# Fitting a nanobody to a methionine-rich loop on an RND transporter

How does a binder grip a surface made largely of flexible methionines, a leucine, glycines and asparagines? Greasy side chains there need covering, while amides and exposed backbone need hydrogen-bond partners if they are to give up their water. This site belongs to an RND transporter from Pseudomonadota, possibly a single domain of it, and the binder is a nanobody.

Target sequence: MKAINTTLQAAILAAAFLAGAPAMADHDGHGQQAMSVVADTADGEIKKVDKPSGKLTIKHGELKNLGMGAMTMVFRVKDAAMLDKVKAGDKVRFTVENANGAMTVTAIEVAK

Starting nanobody: EVQLVESGGGLVQAGGSLRLSCVASGITSYTFNGAWYRQPPGNERDWVATILGDSTYYADSVKGRFTVSRDNAKNTLYLQMNSLEPEDTATYYCWDRLFSIWGQGTLVTVSS

Predicted complex (target, then binder):
Amino acid sequence: MKAINTTLQAAILAAAFLAGAPAMADHDGHGQQAMSVVADTADGEIKKVDKPSGKLTIKHGELKNLGMGAMTMVFRVKDAAMLDKVKAGDKVRFTVENANGAMTVTAIEVAK
Amino acid sequence: EVQLVESGGGLVQAGGSLRLSCVASGITSYTFNGAWYRQPPGNERDWVATILGDSTYYADSVKGRFTVSRDNAKNTLYLQMNSLEPEDTATYYCWDRLFSIWGQGTLVTVSS
């Protein structure tokens, strides 16, 4: 009956550095309730940069780790400096994290 | 071992409705984050809908007609399909993000 803990921890640990590994919930007890961060990487095209709001609209390819097909959606950015690296029309490769449904771009670069 | 079992498929006339269920067995205390995909006969698998946390996402072809939802007490993911069209004919698969596993599929046939 512990398959969730084992598989979830293994999948998260395999997909991330040690960020998921140090937070093995079965040892901590308290304060480690948000262990459902999932990271994914995709190619996309920037459709809009909203610097005042800290957001990017990206037409992106499949996000397999999130079980999501290609679509256009709005993402928050982790670091506002990312908004200065891109413009509408740019082809990009980006990493997104999902935490409790919140989508945040954590890395982005213009693809050639 | 966690397994996914889809049910609720069948033959339905165009304009009709079906509700698909996907039960995750071998697990307790689970918030089902996952997706529905479909594979039309002789075609590639297509993404249909995704639920992550409190957020839902839909392919353009099913928006407004299909609703994904969950019941955590039953470890079940649902797909409510309304206003069905012949092009919705496919084997429908559920996918669980935590374990990265697929169900066996349930066939939906929509007749004109």

Numbering runs sequentially along each chain, without an antibody scheme. All structures and outcomes here are model predictions, and experiments might show different effects on binding.

The starting design, our first baseline, gathers around the target's loop from Leu66 to Gly69. Binder Trp47 and Thr50 hydrogen-bond to the backbone of target Gly67, and binder Ala35 lies against that glycine. Binder Tyr57 covers target Met68, Met71, Met73 and Met103. Every replacement below is in the binder.

## W95I + R97I

In CDR3, Trp95 rests on target Leu66 and Gly67, and Arg97 on target Val38. The candidate ranks far worse and has no reliable pose. Isoleucine is greasy but lacks tryptophan's broad face, a possible cause, although either replacement could be responsible.

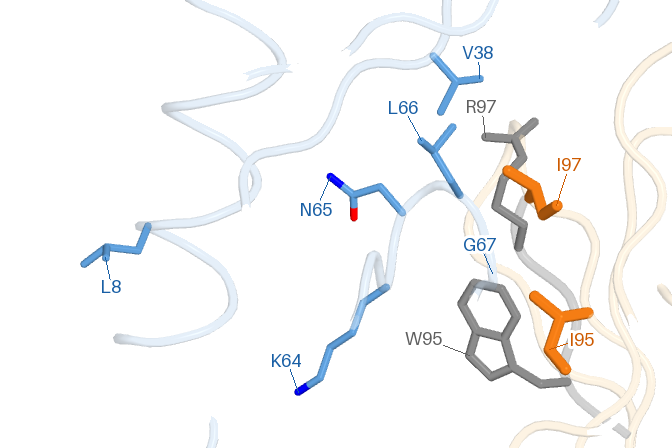
W95I + R97I near target Val38, Leu66 and Gly67, with old side chains gray, new ones orange and target residues blue. Each close-up shows one of several predicted models, with close polar atoms joined by dashes; only those that persist from model to model count as bonds in the text.

## S29K + S100K

Neither Ser29 in CDR1 nor Ser100 in CDR3 holds a steady target contact. The pair is predicted to be beneficial and becomes the baseline. The pose shifts, and Lys100 grazes target Asn65 while Lys29 stays free. Lysine's reach may help, but so light a contact explains little.

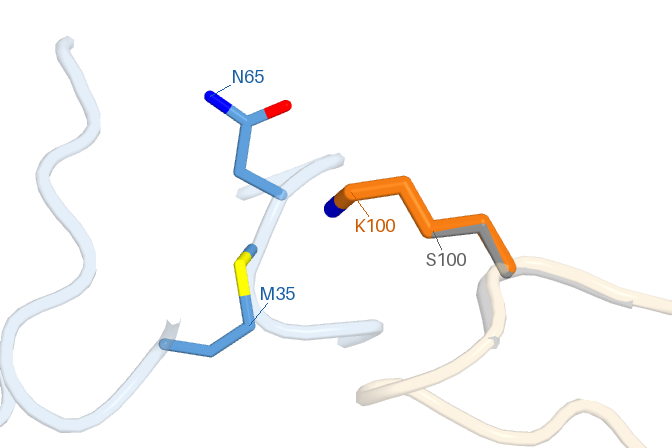
S100K with target Met35 and Asn65.

## R97P + L98A

Arg97 now lies against target Val38 and Leu66, and Leu98 against target Met35. These replacements are expected to hurt greatly, and the model cannot place the binder with confidence. Both remove packing surface, and proline may also distort CDR3.

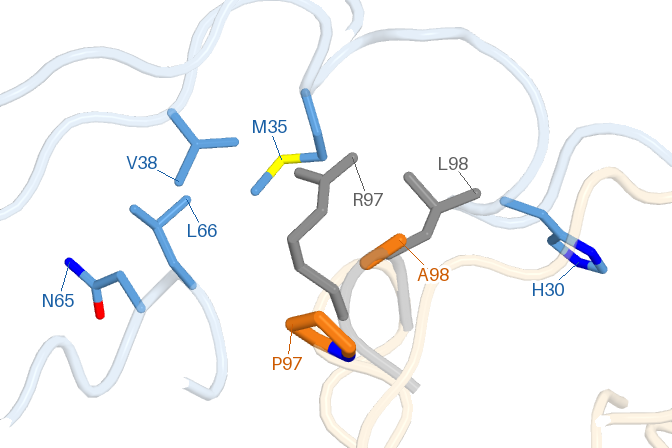
R97P + L98A near target Met35, Val38 and Leu66.

## T50F + L52F

In CDR2, Thr50 hydrogen-bonds to the target's Gly67 backbone and Leu52 touches target Leu66. A much weaker binder is expected, with no dependable pose. Phenylalanine cannot supply threonine's hydrogen bond, and the added rings may crowd the loop.

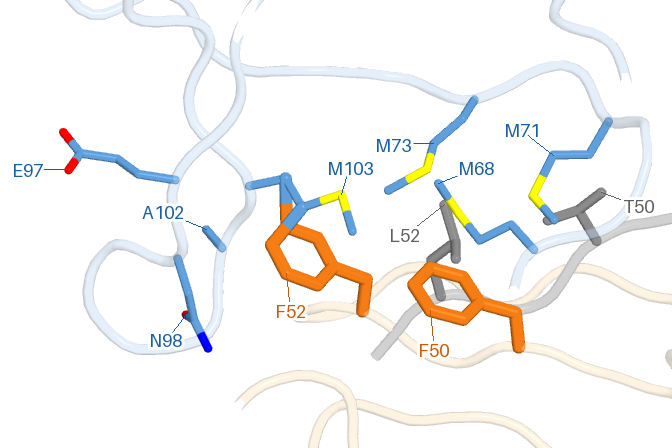
T50F + L52F near target Met68, Met71, Asn98 and Met103.

## L52F + F99S

Leu52 sits on target Leu66, whereas Phe99 has no lasting contact. This candidate also ranks far worse and finds no settled pose. The recurrence of L52F suggests a poor fit for the ring, though Phe99 could matter by supporting CDR3.

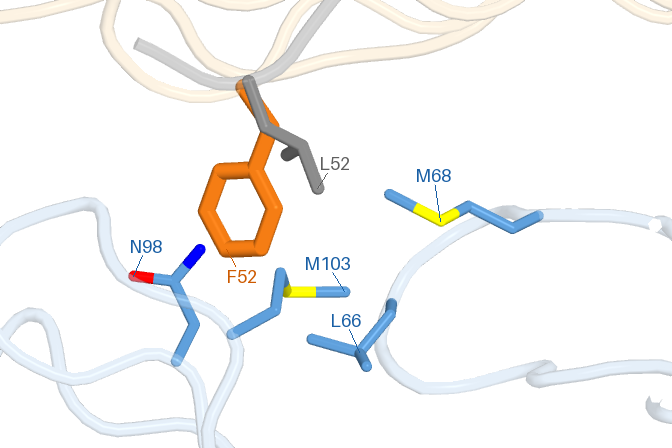
L52F with target Leu66, Met68, Asn98 and Met103.

## L52V + R97W

Leu52 and Arg97 both meet target Leu66, and the arginine also reaches Val38. The pair is predicted to weaken binding sharply, leaving the placement uncertain. Valine may fall short of Leu66, or the rigid tryptophan may not fit where arginine could bend.

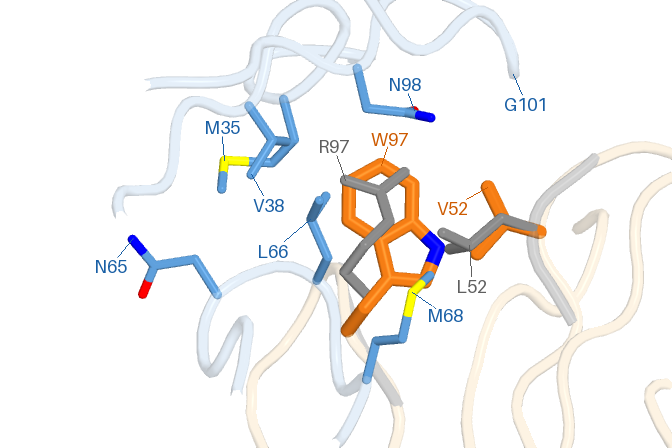
L52V + R97W near target Val38, Leu66 and Asn98.

## L52G + W95F

Leu52 and Trp95 share the covering of target Leu66, with Trp95 extending over Gly67. The prediction is strongly deleterious, and no trustworthy pose emerges. Deleting one side chain and shrinking the other probably leaves the target's leucine poorly covered.

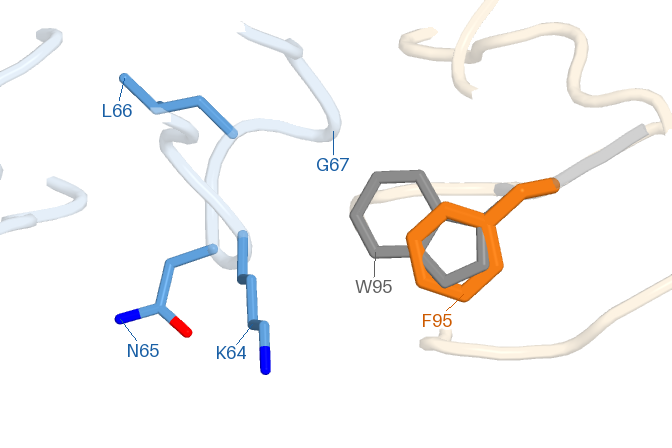
W95F beside target Lys64, Asn65, Leu66 and Gly67.

## W95V + F99V

Trp95 contacts target Leu66 and Gly67, while Phe99 makes no steady contact. The candidate ranks far below the baseline, without a convincing pose. Valine keeps the hydrophobic character but little of the surface, so size and shape probably matter in CDR3.

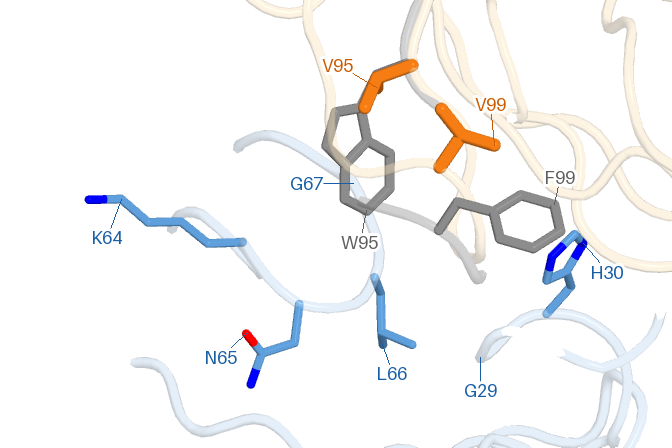
W95V + F99V near target Asn65, Leu66 and Gly67.

## Y57M + W95N

Tyr57 spans target Met68, Met71 and Met73, and Trp95 lies on Leu66 and Gly67. Together the replacements are expected to hurt badly. The binder takes a different pose, with Met57 against target Asn100 and Asn95 holding no steady contact. The aromatic rings may have been anchoring the original orientation.

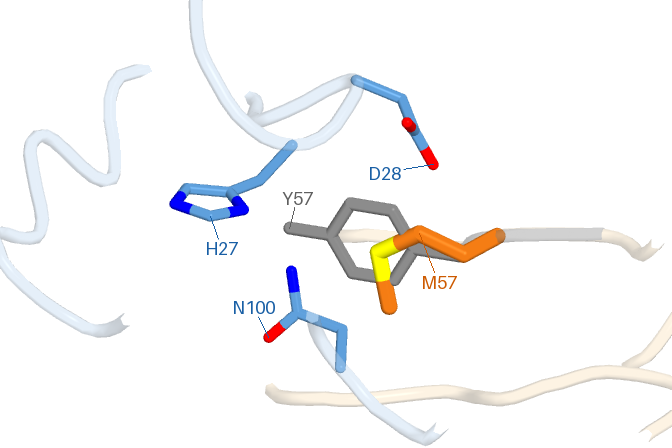
Y57M with target His27, Asp28 and Asn100.

## T31I + R97T

Thr31 in CDR1 has no regular target partner, and Arg97 contacts target Val38 and Leu66. This candidate is expected to be a much stronger binder and becomes the baseline.

In the shifted pose, Thr97 keeps the Leu66 contact and Ile31 brushes target Gln33 and Asn100. Unchanged residues also find new partners. Binder Asn33 hydrogen-bonds to target Asn100, while Trp95 leaves Leu66 and Gly67 to lie against target Asn65 and hydrogen-bond to its backbone. The compact threonine may make room for this arrangement, but its share cannot be separated from that of Ile31.

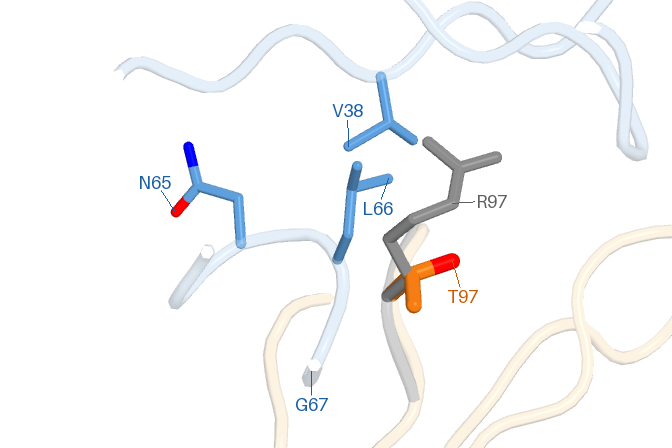
R97T near target Val38, Asn65, Leu66 and Gly67.

## G53S + F99M

Gly53 in CDR2 skims target Asn100 and Gly101, and Phe99 still lacks a steady contact. The candidate ranks far worse. Ser53 keeps those light touches and Met99 gains none, but the pose moves and the hydrogen bonds from binder Asn33 and Trp95 disappear. Their loss plausibly explains the drop, whichever replacement triggers it.

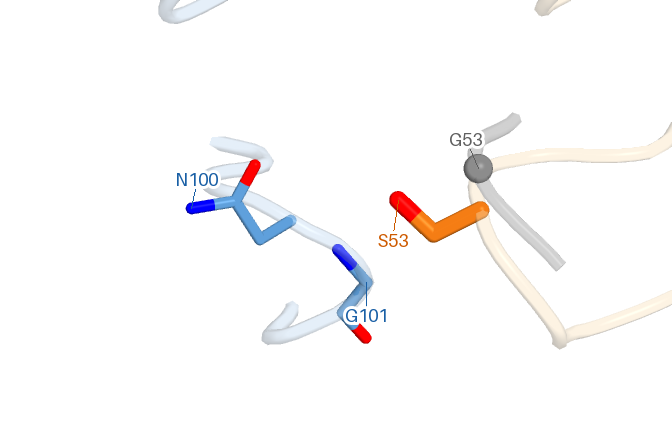
G53S beside target Asn100 and Gly101.

## S55W + K100N

Ser55 just reaches target Gly101, and Lys100 now packs against target Asn65. Binding is predicted to weaken greatly, with no reliable pose. The shorter asparagine may lose that packing, or tryptophan may be too bulky beside Gly101.

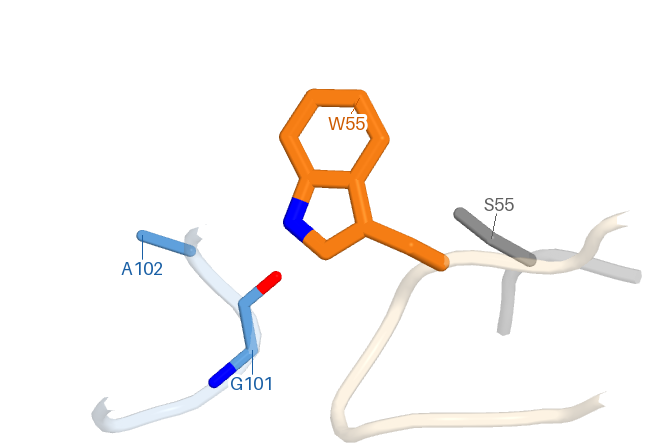
S55W beside target Gly101 and Ala102.

## K29T + L52T

Lys29 grazes target Gln33, while Leu52 lies against target Leu66 and Asn98. The pair is predicted to be strongly deleterious.

Thr29 has no steady contact. As the pose shifts, Thr52 hydrogen-bonds to target Asn98 and the Gly101 backbone, and binder Thr50 gains packing on Met68. However, position 52 leaves Leu66, and Trp95 loses its hold on Asn65. New hydrogen bonds carry a cost in displaced water, and these apparently do not repay the lost contacts.

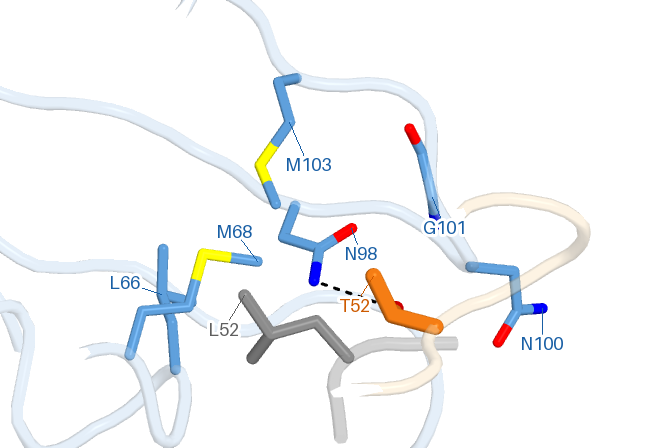
L52T among target Leu66, Asn98 and Gly101.

## Y30R + S55K

Tyr30 has no persistent target contact, and Ser55 lightly touches target Gly101. The candidate ranks better and takes over as the baseline. The pose shifts, yet Arg30 stays free and Lys55 only grazes Gly101. Both add positive charge, but the contacts do not account for the gain.

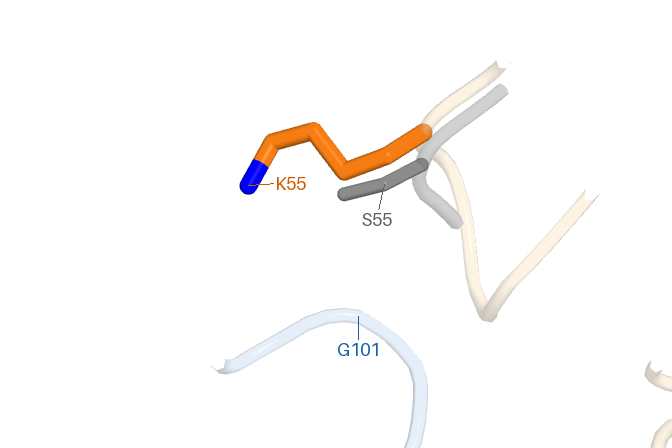
S55K beside target Gly101.

## T50S + Y57R

Thr50 bonds to the target's Gly67 backbone, and Tyr57 covers target Met68, Met71 and Met73. A far weaker binder is expected, and its placement is unresolved. Serine keeps a hydroxyl, so suspicion leans toward the charged arginine facing methionines, though threonine's methyl group may matter too.

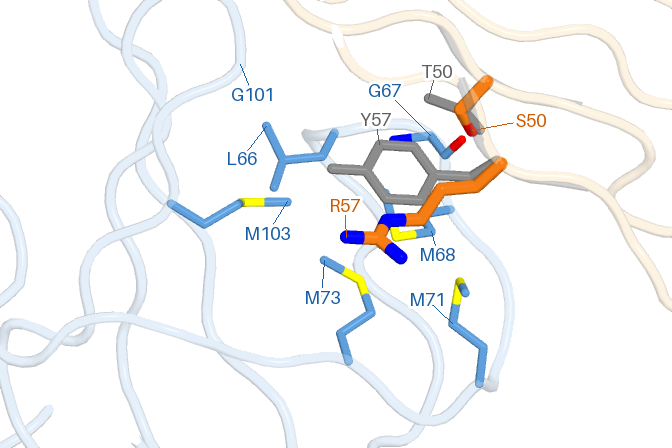
T50S + Y57R near target Gly67, Met68, Met71 and Met73.

## R30K + L52S

Arg30 has no steady partner, while Leu52 contacts target Leu66 and Asn98. The candidate ranks far worse and yields no credible pose. R30K preserves the charge, making the loss of leucine's packing the likelier cause.

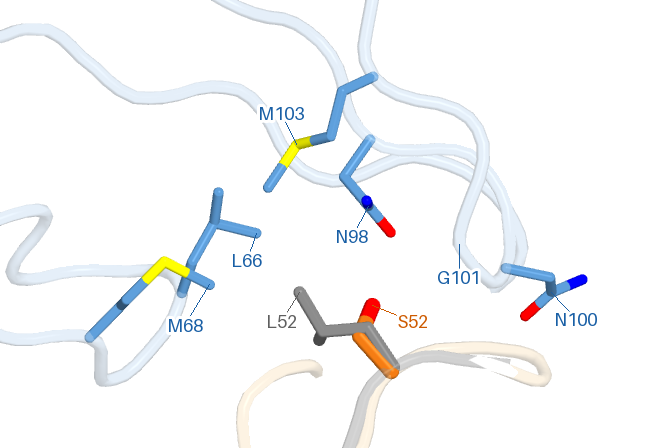
L52S near target Leu66, Met68 and Asn98.

## T50K + Y57F

Thr50 holds the target's Gly67 backbone, and Tyr57 rests on the methionine cluster. The pair is expected to hurt severely, with no confident placement. Phenylalanine retains the ring, so a long, charged lysine at the close backbone contact is the likelier problem. A role for tyrosine's hydroxyl remains possible.

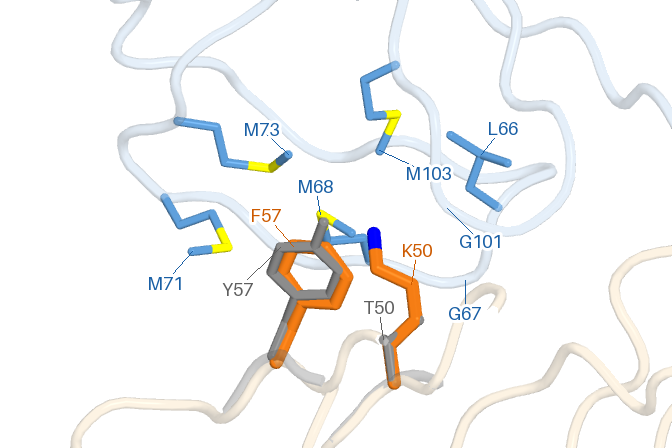
T50K + Y57F near target Gly67, Met68, Met71 and Met73.

## The final design and what the target favors

The best design carries S29K + Y30R + T31I + S55K + R97T + S100K. It ranks far better than the start, and its interface is predicted with confidence.

Final nanobody: EVQLVESGGGLVQAGGSLRLSCVASGITKRIFNGAWYRQPPGNERDWVATILGDKTYYADSVKGRFTVSRDNAKNTLYLQMNSLEPEDTATYYCWDTLFKIWGQGTLVTVSS

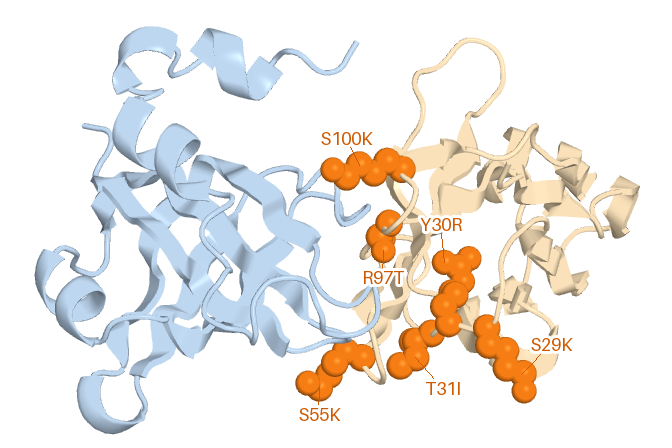
The whole final complex, with the target pale blue, the binder pale orange and side chains that differ from the start as orange spheres.

The predictions favor a close grip on the target's stretch from Asn65 to Gly69. Binder Trp47 and Thr50 hydrogen-bond to the Gly67 backbone, Tyr37 to the Met68 backbone and Trp95 to the Asn65 backbone, while the small Ala35 fits against Gly67. Binder Asn33 adds a hydrogen bond to target Asn100.

Around these bonds, the model prefers well-fitted packing: leucine at binder position 52 and a compact threonine at 97 against target Leu66, tyrosine at 57 over the methionines, and tryptophan at 95 with a long lysine at 100 against Asn65. Positive side chains appear acceptable at the binder's peripheral positions 29, 30 and 55.

The predictions argue against shrinking Trp95, making Leu52 smaller, aromatic or polar, and putting charge at 50 or 57. Every candidate that alters one of these positions ranks far worse, as does every one that alters Phe99, despite its lack of steady contact. Because the replacements all come in pairs, these preferences are inferred from recurring patterns, and no single replacement's effect is isolated.